# Mutating a minibinder against a VRR-NUC domain protein

The target is a VRR-NUC domain-containing protein from Rhizobiaceae, possibly one domain of it. The site combines hydrophobic strand residues, neighbouring loops and a helix bearing acidic side chains.

Target sequence: MKESQIHKAVVQHWRALGNPGTLVATIPNMGSMGQYGLTKGLPDLIIIGPGIHGYLELKTEVGKLTQPQREFQALCTDRGIPFFVTHGRDEPIRLLEDLGIVRRAA

The starting binder, 63 residues long, meets the site with two helices: SQREKLEVRYDHLQSQKEAAERKIKRQEAIGGAEADIMIAGYKKIVKWSERQMALVKAALKLV

This is the structural model for those sequences.
Amino acid sequence: MKESQIHKAVVQHWRALGNPGTLVATIPNMGSMGQYGLTKGLPDLIIIGPGIHGYLELKTEVGKLTQPQREFQALCTDRGIPFFVTHGRDEPIRLLEDLGIVRRAA
Amino acid sequence: SQREKLEVRYDHLQSQKEAAERKIKRQEAIGGAEADIMIAGYKKIVKWSERQMALVKAALKLV
Repeated sequence: MKESQIHKAVVQHWRALGNPGTLVATIPNMGSMGQYGLTKGLPDLIIIGPGIHGYLELKTEVGKLTQPQREFQALCTDRGIPFFVTHGRDEPIRLLEDLGIVRRAA
Repeated sequence: SQREKLEVRYDHLQSQKEAAERKIKRQEAIGGAEADIMIAGYKKIVKWSERQMALVKAALKLV
């Protein structure tokens, strides 16, 4: 499954099953060269829930962090900011359920 | 190498878990309803990180 398809599925899942007071939002990434103020290596998503404020990078099953993404991850680690990396379609949904950001499917 | 990538992932998860555990201790010292909300969130991060570390450890046995 392509990364863009995973991204769409995760956002649509939150729109359908997101708990009140939560957010899953796309961080713009236009290759950083075309928009003023964008930073390379930003993750795909901001995620917010009760006691949760962090970032989620979505990868395909074989996807890897780029060097700018690894630098962003290191900064998050150094500052104690949650940074999640998930692979495939199901793992990010499981994460959002485990964090209480979306309801579990019946 | 595949082993090295898994080891880096494990170390990141461990650092994330330890950071969340430190934040839990700080909130326990503060106390109150707001602190309880934050602790609940940090505990979810700890739990998720521990589960992912176990999966990475299992994957390391296969390489």

No assay is involved, so all structures and effects on binding are a model's predictions. Each variant is made from, and compared with, the working design, the best so far. Residues belong to the binder unless marked as the target's.

## 1. K23→I/Y42→F/Q52→I

K23 hydrogen-bonds to the backbone of target G80, while Y42 and Q52 graze target G51 and E91. Is this trio an upgrade?

No, a predicted downgrade, with no reliable placement on the target. Each mutation removes a polar group, but their effects cannot be separated.

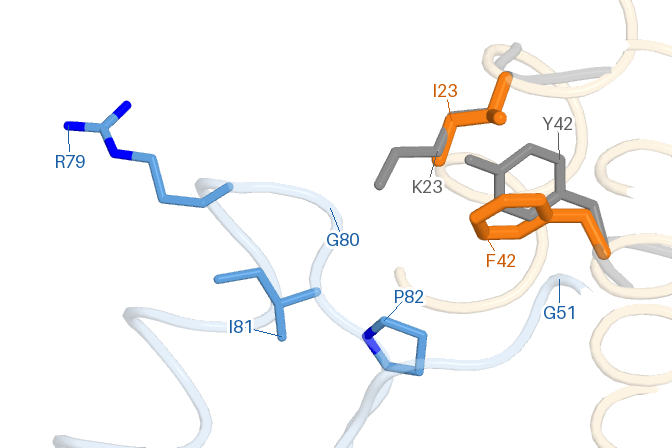
K23→I/Y42→F overlaid on the earlier pose near target G51 and G80, with old side chains gray, new ones orange and target residues blue. Each close-up shows one of several predicted models, with close polar atoms joined by dashes; the text counts only contacts that most of the models share.

## 2. H12→F/I37→Y/I45→F

H12 hydrogen-bonds to target T77 and F83, I37 rests on target P50, and I45 sits against target I52, P82 and F84. How do these mutations affect complex formation?

It is predicted to be disfavoured, and the pose is uncertain. Phenylalanine cannot make histidine's hydrogen bonds, though added bulk may also matter.

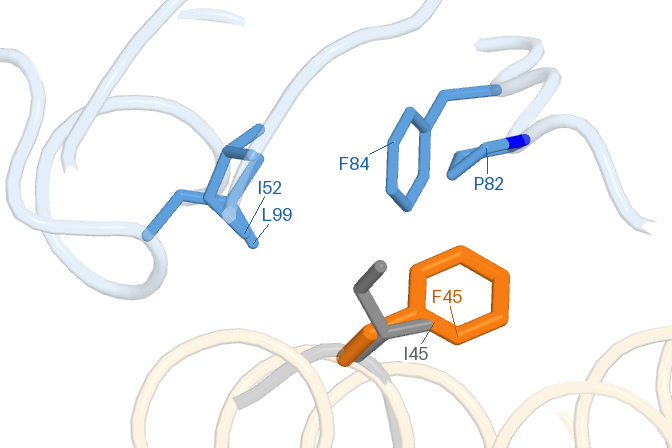
I45→F overlaid on the earlier pose near target I52, P82 and F84.

## 3. Q16→Y

Q16, on helix 1, hydrogen-bonds to the backbone of target F83. Might tyrosine here be expected to bind more poorly?

Yes, poorer binding is expected. No convincing pose emerges; a slim amide probably reaches that strand more easily than a ring.

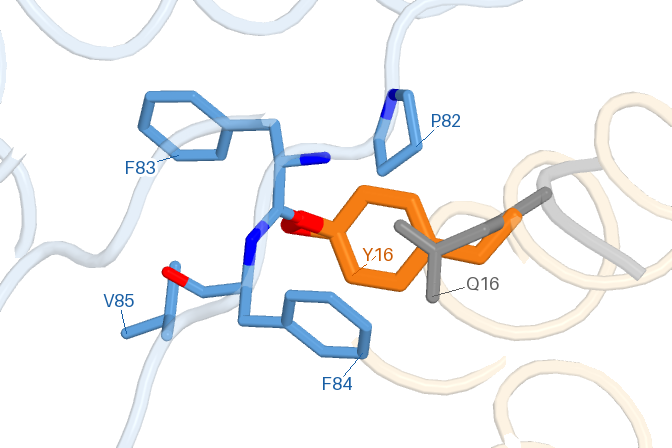
Q16→Y near target P82, F83 and F84.

## 4. I45→Y

I45, on helix 2, covers target I52, P82 and F84. Is tyrosine an upgrade?

No, more of a predicted sidegrade, and it is not kept. Y45 retains that packing and hydrogen-bonds to the backbone of target F83. Q16 and Y42 also gain hydrogen bonds, but H12 loses one to target T77, so gains and losses may cancel.

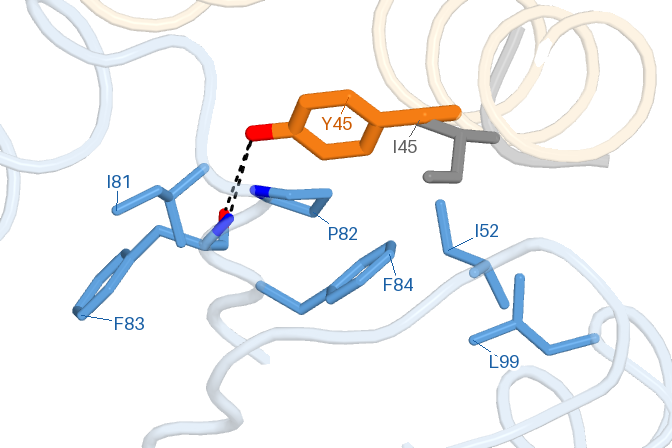
I45→Y near target I52, P82, F83 and F84.

## 5. K23→E

K23, on helix 1, lies against target G80 and hydrogen-bonds to its backbone. What does reversing the charge do to complex formation?

It is predicted to be about unaffected, so K23 stays. Glutamate keeps the packing without the bond. Y42 bonds to that backbone instead, perhaps compensating.

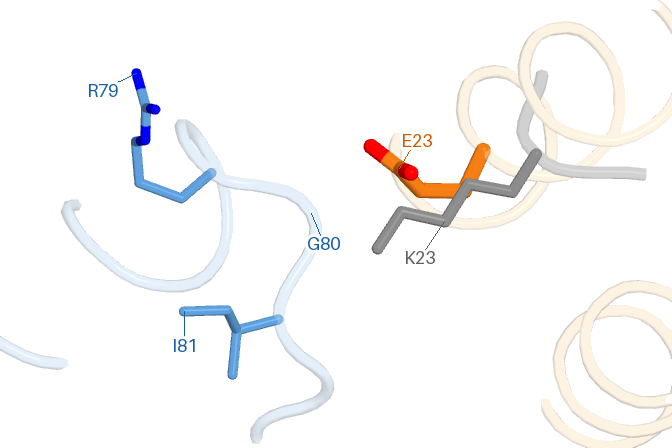
K23→E near target R79 and G80.

## 6. A20→M

A20, on helix 1, makes no lasting target contact. Might the methionine variant bind more poorly?

No; it is predicted to bind far better and becomes the working design. M20 reaches target P82, and its long, flexible side chain probably fills a space that alanine leaves empty, burying nonpolar surface.

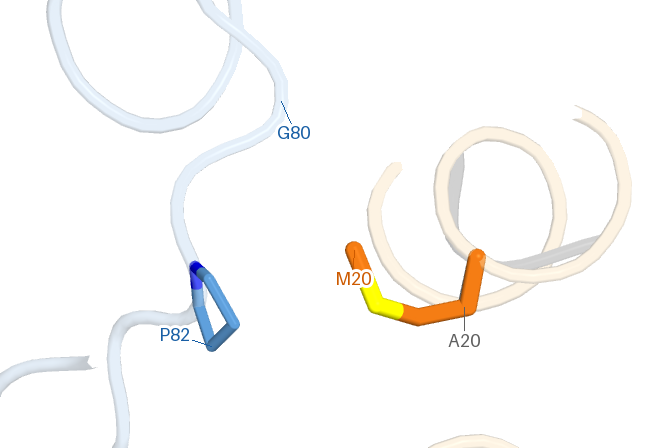
A20→M near target G80 and P82.

## 7. K57→E

K57, on helix 2, has no regular partner on the target. Is glutamate an upgrade?

No, a predicted sidegrade, and it is not kept. E57 also lacks a partner, which likely explains the indifference to charge.

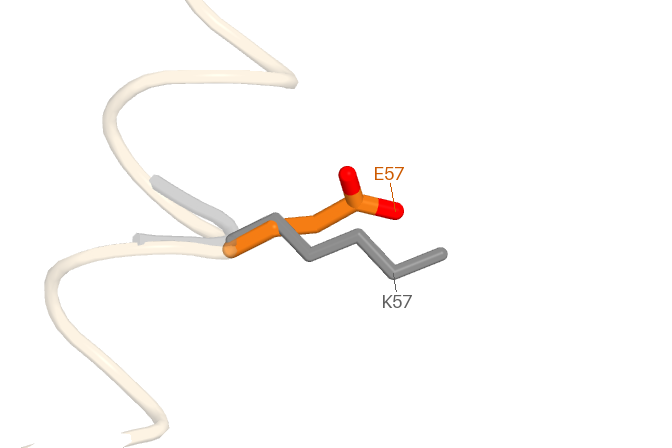
K57→E, with no target residue close enough to draw.

## 8. G41→S/Y42→N/S49→L

G41 skims target P50, G51 and I52, Y42 brushes target G51, and S49 has no stable contact. How does complex formation respond?

It is predicted to be strongly disfavoured, with no dependable pose. Serine may crowd the target loop where glycine fits, but that mutation is not tested alone.

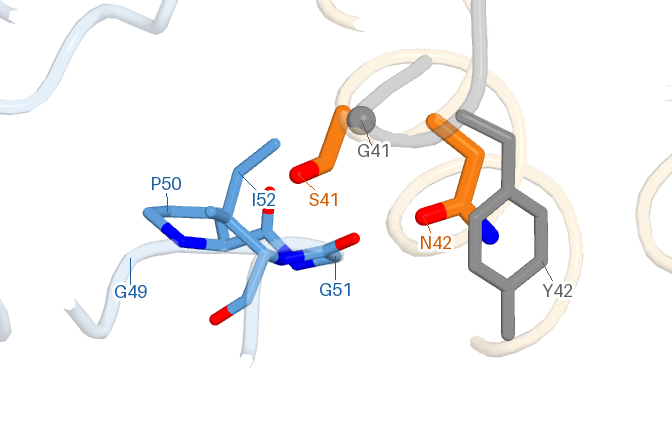
G41→S/Y42→N overlaid on the earlier pose near target P50, G51 and I52.

## 9. K5→Q/R9→Y/M20→F

K5 lies near the like-charged target K64, R9 grazes target V85 and E91, and M20 rests on target P82. Might this variant bind more poorly?

Yes, far poorer binding is expected, and its placement is unresolved. Any relief of repulsion may be outweighed by the two new rigid rings.

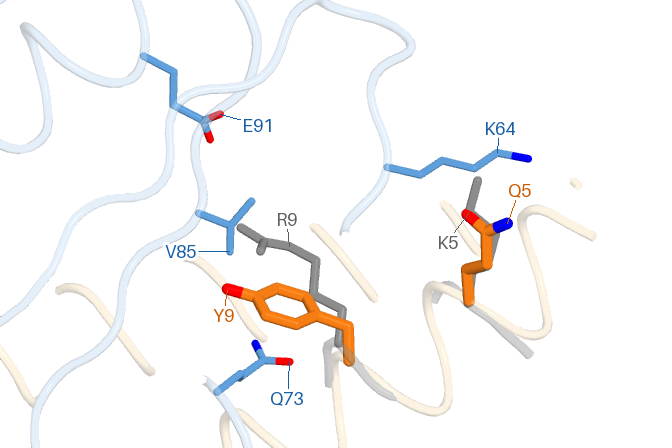
K5→Q/R9→Y overlaid on the earlier pose near target K64, V85 and E91.

## 10. K5→Y/Q16→I/Y42→L

K5 neighbours target K64, Q16 bonds to the backbone of target F83, and Y42 skims target G51. Is this set an upgrade?

No, a large predicted downgrade, without a trustworthy pose. Losing the Q16 amide is a plausible contributor, as in variant 3.

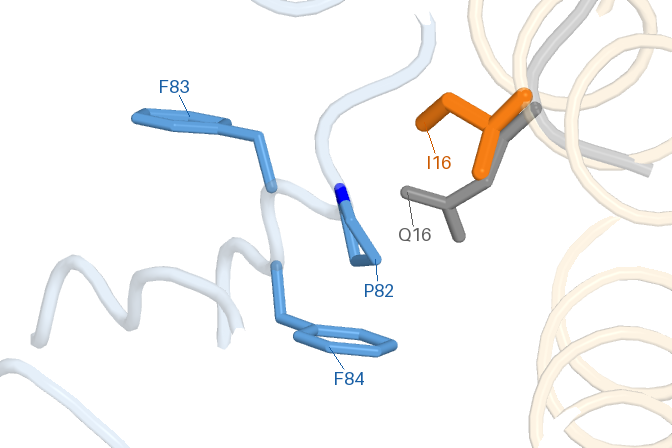
Q16→I overlaid on the earlier pose near target F83.

## 11. A19→S/M20→L/Q52→V

M20 presses on target P82, while A19 and Q52 lightly touch target G80 and E91. What happens to complex formation?

It is predicted to be strongly disfavoured. S19 and V52 keep their faint contacts, but L20 hardly reaches target P82, and H12 loses its bond to target F83. Leucine may be too short, though it is not tested alone.

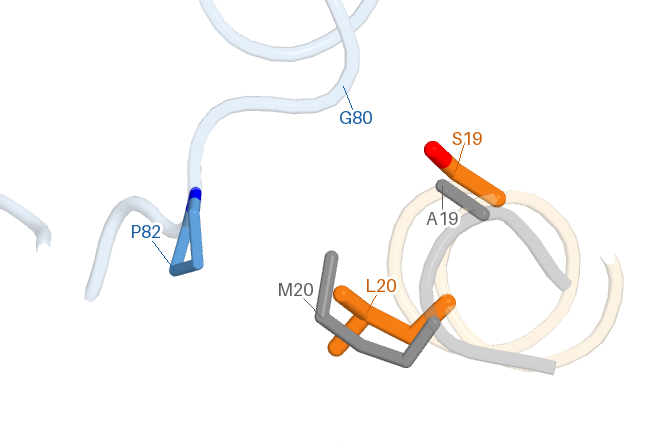
A19→S/M20→L near target G80 and P82.

## 12. K23→E

With M20 present, K23 still rests on target G80. Might glutamate bind more poorly in this setting?

Yes, poorer binding is expected. E23 keeps the contact, but H12 loses its hydrogen bonds to target T77 and F83, and a new salt bridge from R9 to target E91 apparently falls short of compensating. The contrast with variant 5 suggests that a mutation's cost depends on its neighbours.

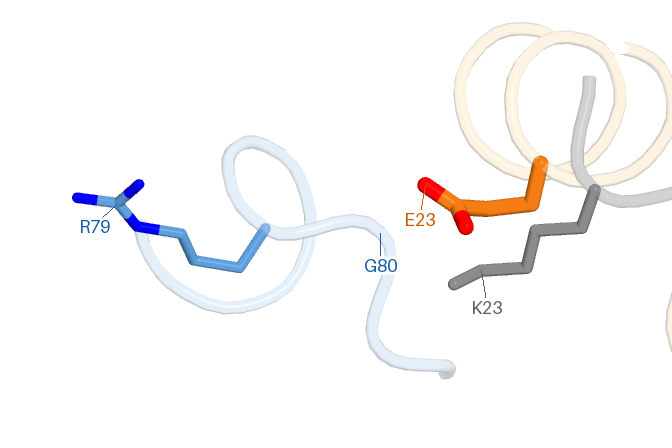
K23→E near target R79 and G80.

## 13. K23→S

Serine replaces the long lysine lying against target G80. Is that an upgrade?

No, a large predicted downgrade. S23 scarcely reaches target G80, and H12 trades its bonds to target T77 and F83 for one to target Q73. Since glutamate costs less, length seems to matter here.

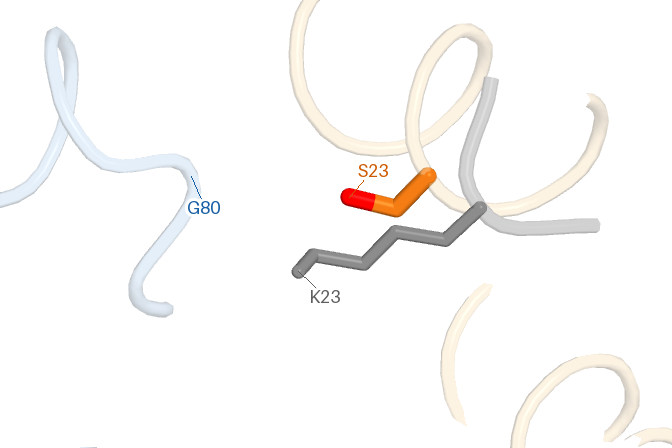
K23→S near target G80.

## 14. K44→F

K44, on helix 2, leans on target L99. How does phenylalanine affect complex formation?

It is predicted to be strongly disfavoured, and no clear pose results. Lysine offers a flexible hydrocarbon stem with a charged tip, which may suit this spot near target D98 better than a ring.

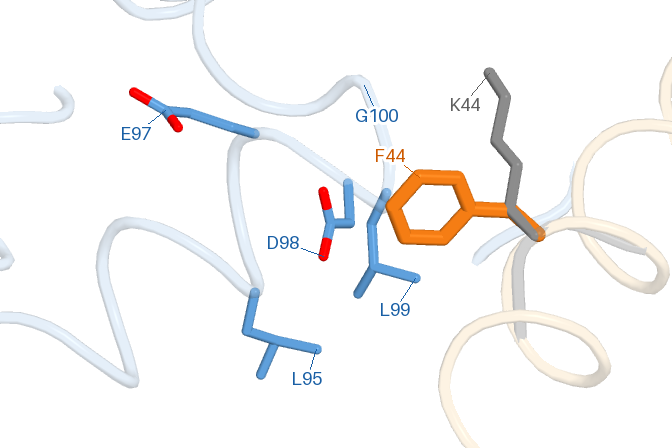
K44→F overlaid on the earlier pose near target D98 and L99.

## 15. K23→E/I37→E/R51→H

K23 and I37 rest on target G80 and P50, and R51 forms a salt bridge with target D98. Might this variant bind more poorly?

Yes, far poorer binding is expected. The binder shifts: E23 still meets target G80, but E37 only brushes target P50 and G51, H51 loses the bridge, and M38 no longer packs against target G51. Several losses probably add up.

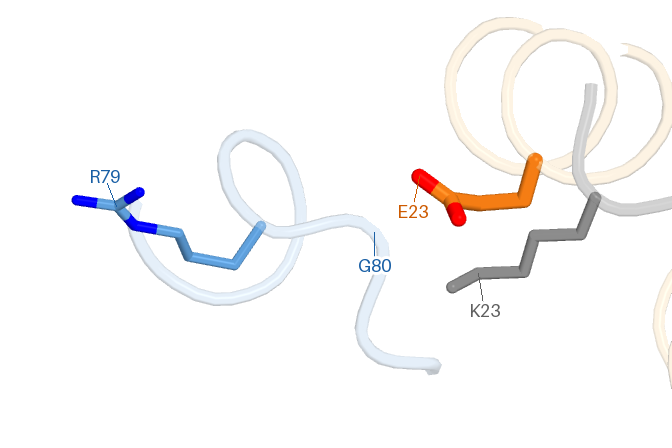
K23→E near target R79 and G80.

## 16. Y42→T/K44→D/W48→F

Y42 grazes target G51, K44 meets target L99, and W48 spans target F84, L95 and D98. Is this combination an upgrade?

No, a large predicted downgrade, with no settled pose. The smaller ring may cover less surface, and D44 may repel target D98; neither effect is isolated.

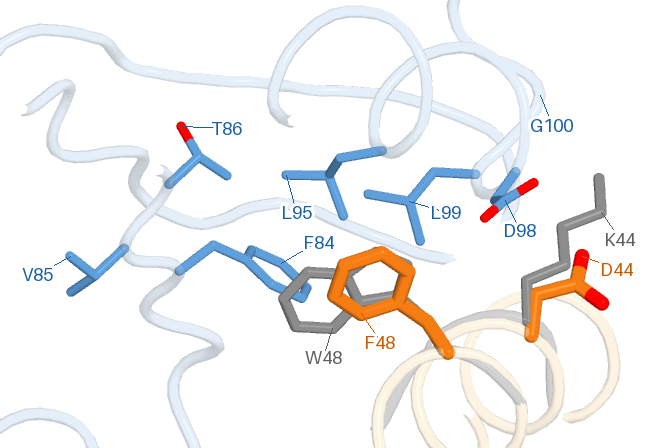
K44→D/W48→F near target F84, L95, D98 and L99.

## 17. Y42→H/Q52→K/L55→E

On helix 2, Y42 and Q52 just reach target G51 and E91, while L55 has no consistent contact. What is the effect on complex formation?

It is predicted to be favoured, and all three mutations join the working design. K52 lies against target E91 and forms a salt bridge, H42 still only grazes target G51, and E55 brings a like charge near target E91. The bridge could explain the gain, but no variant separates the three.

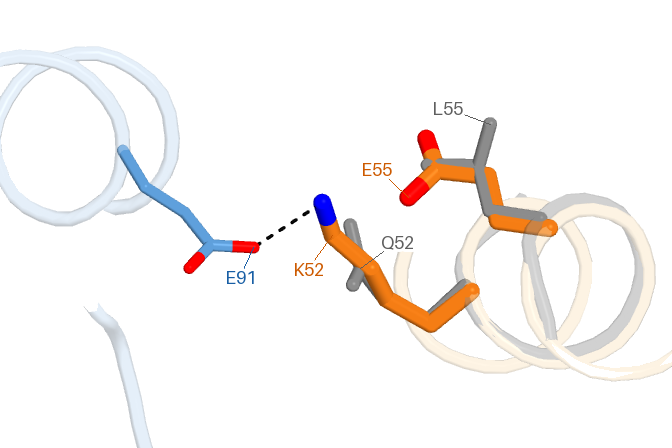
Q52→K/L55→E near target E91.

## What the target wants

The best design carries A20→M/Y42→H/Q52→K/L55→E. It has a confidently modelled interface and is predicted to bind far better than the start.

Final sequence: SQREKLEVRYDHLQSQKEAMERKIKRQEAIGGAEADIMIAGHKKIVKWSERKMAEVKAALKLV

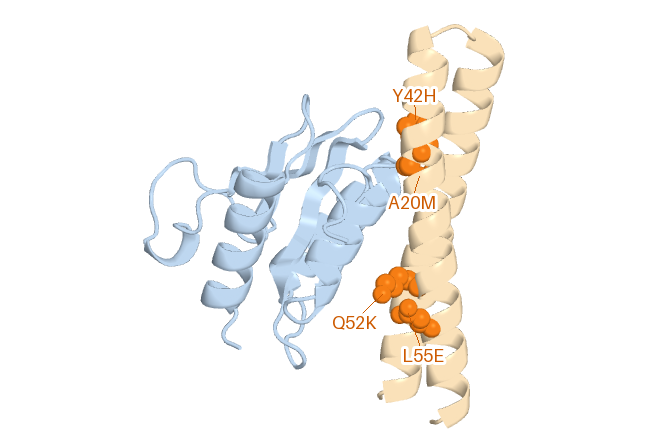
The final complex, with the target pale blue, the binder pale orange and mutated side chains as orange spheres.

On helix 1, the predictions favour a long, flexible, nonpolar side chain at position 20 against target P82, the only gain traced to a single mutation. They also favour glutamine at 16, bonding to the backbone of target F83, and a long side chain, preferably lysine, at 23 against target G80.

On helix 2, the favoured design covers the target's loop and hydrophobic patch with I37, M38, I45 and W48, and tyrosine is tolerated at 45 in the starting design. Positive side chains border this core: K44 against target L99, R51 paired with target D98, and K52 with target E91.

The predictions argue against tyrosine at 16, phenylalanine at 44 and serine at 23. With less certainty, because those mutations come in groups, they also discourage leucine or phenylalanine at 20, enlarging G41, shrinking W48 and placing acids at 37 or 44.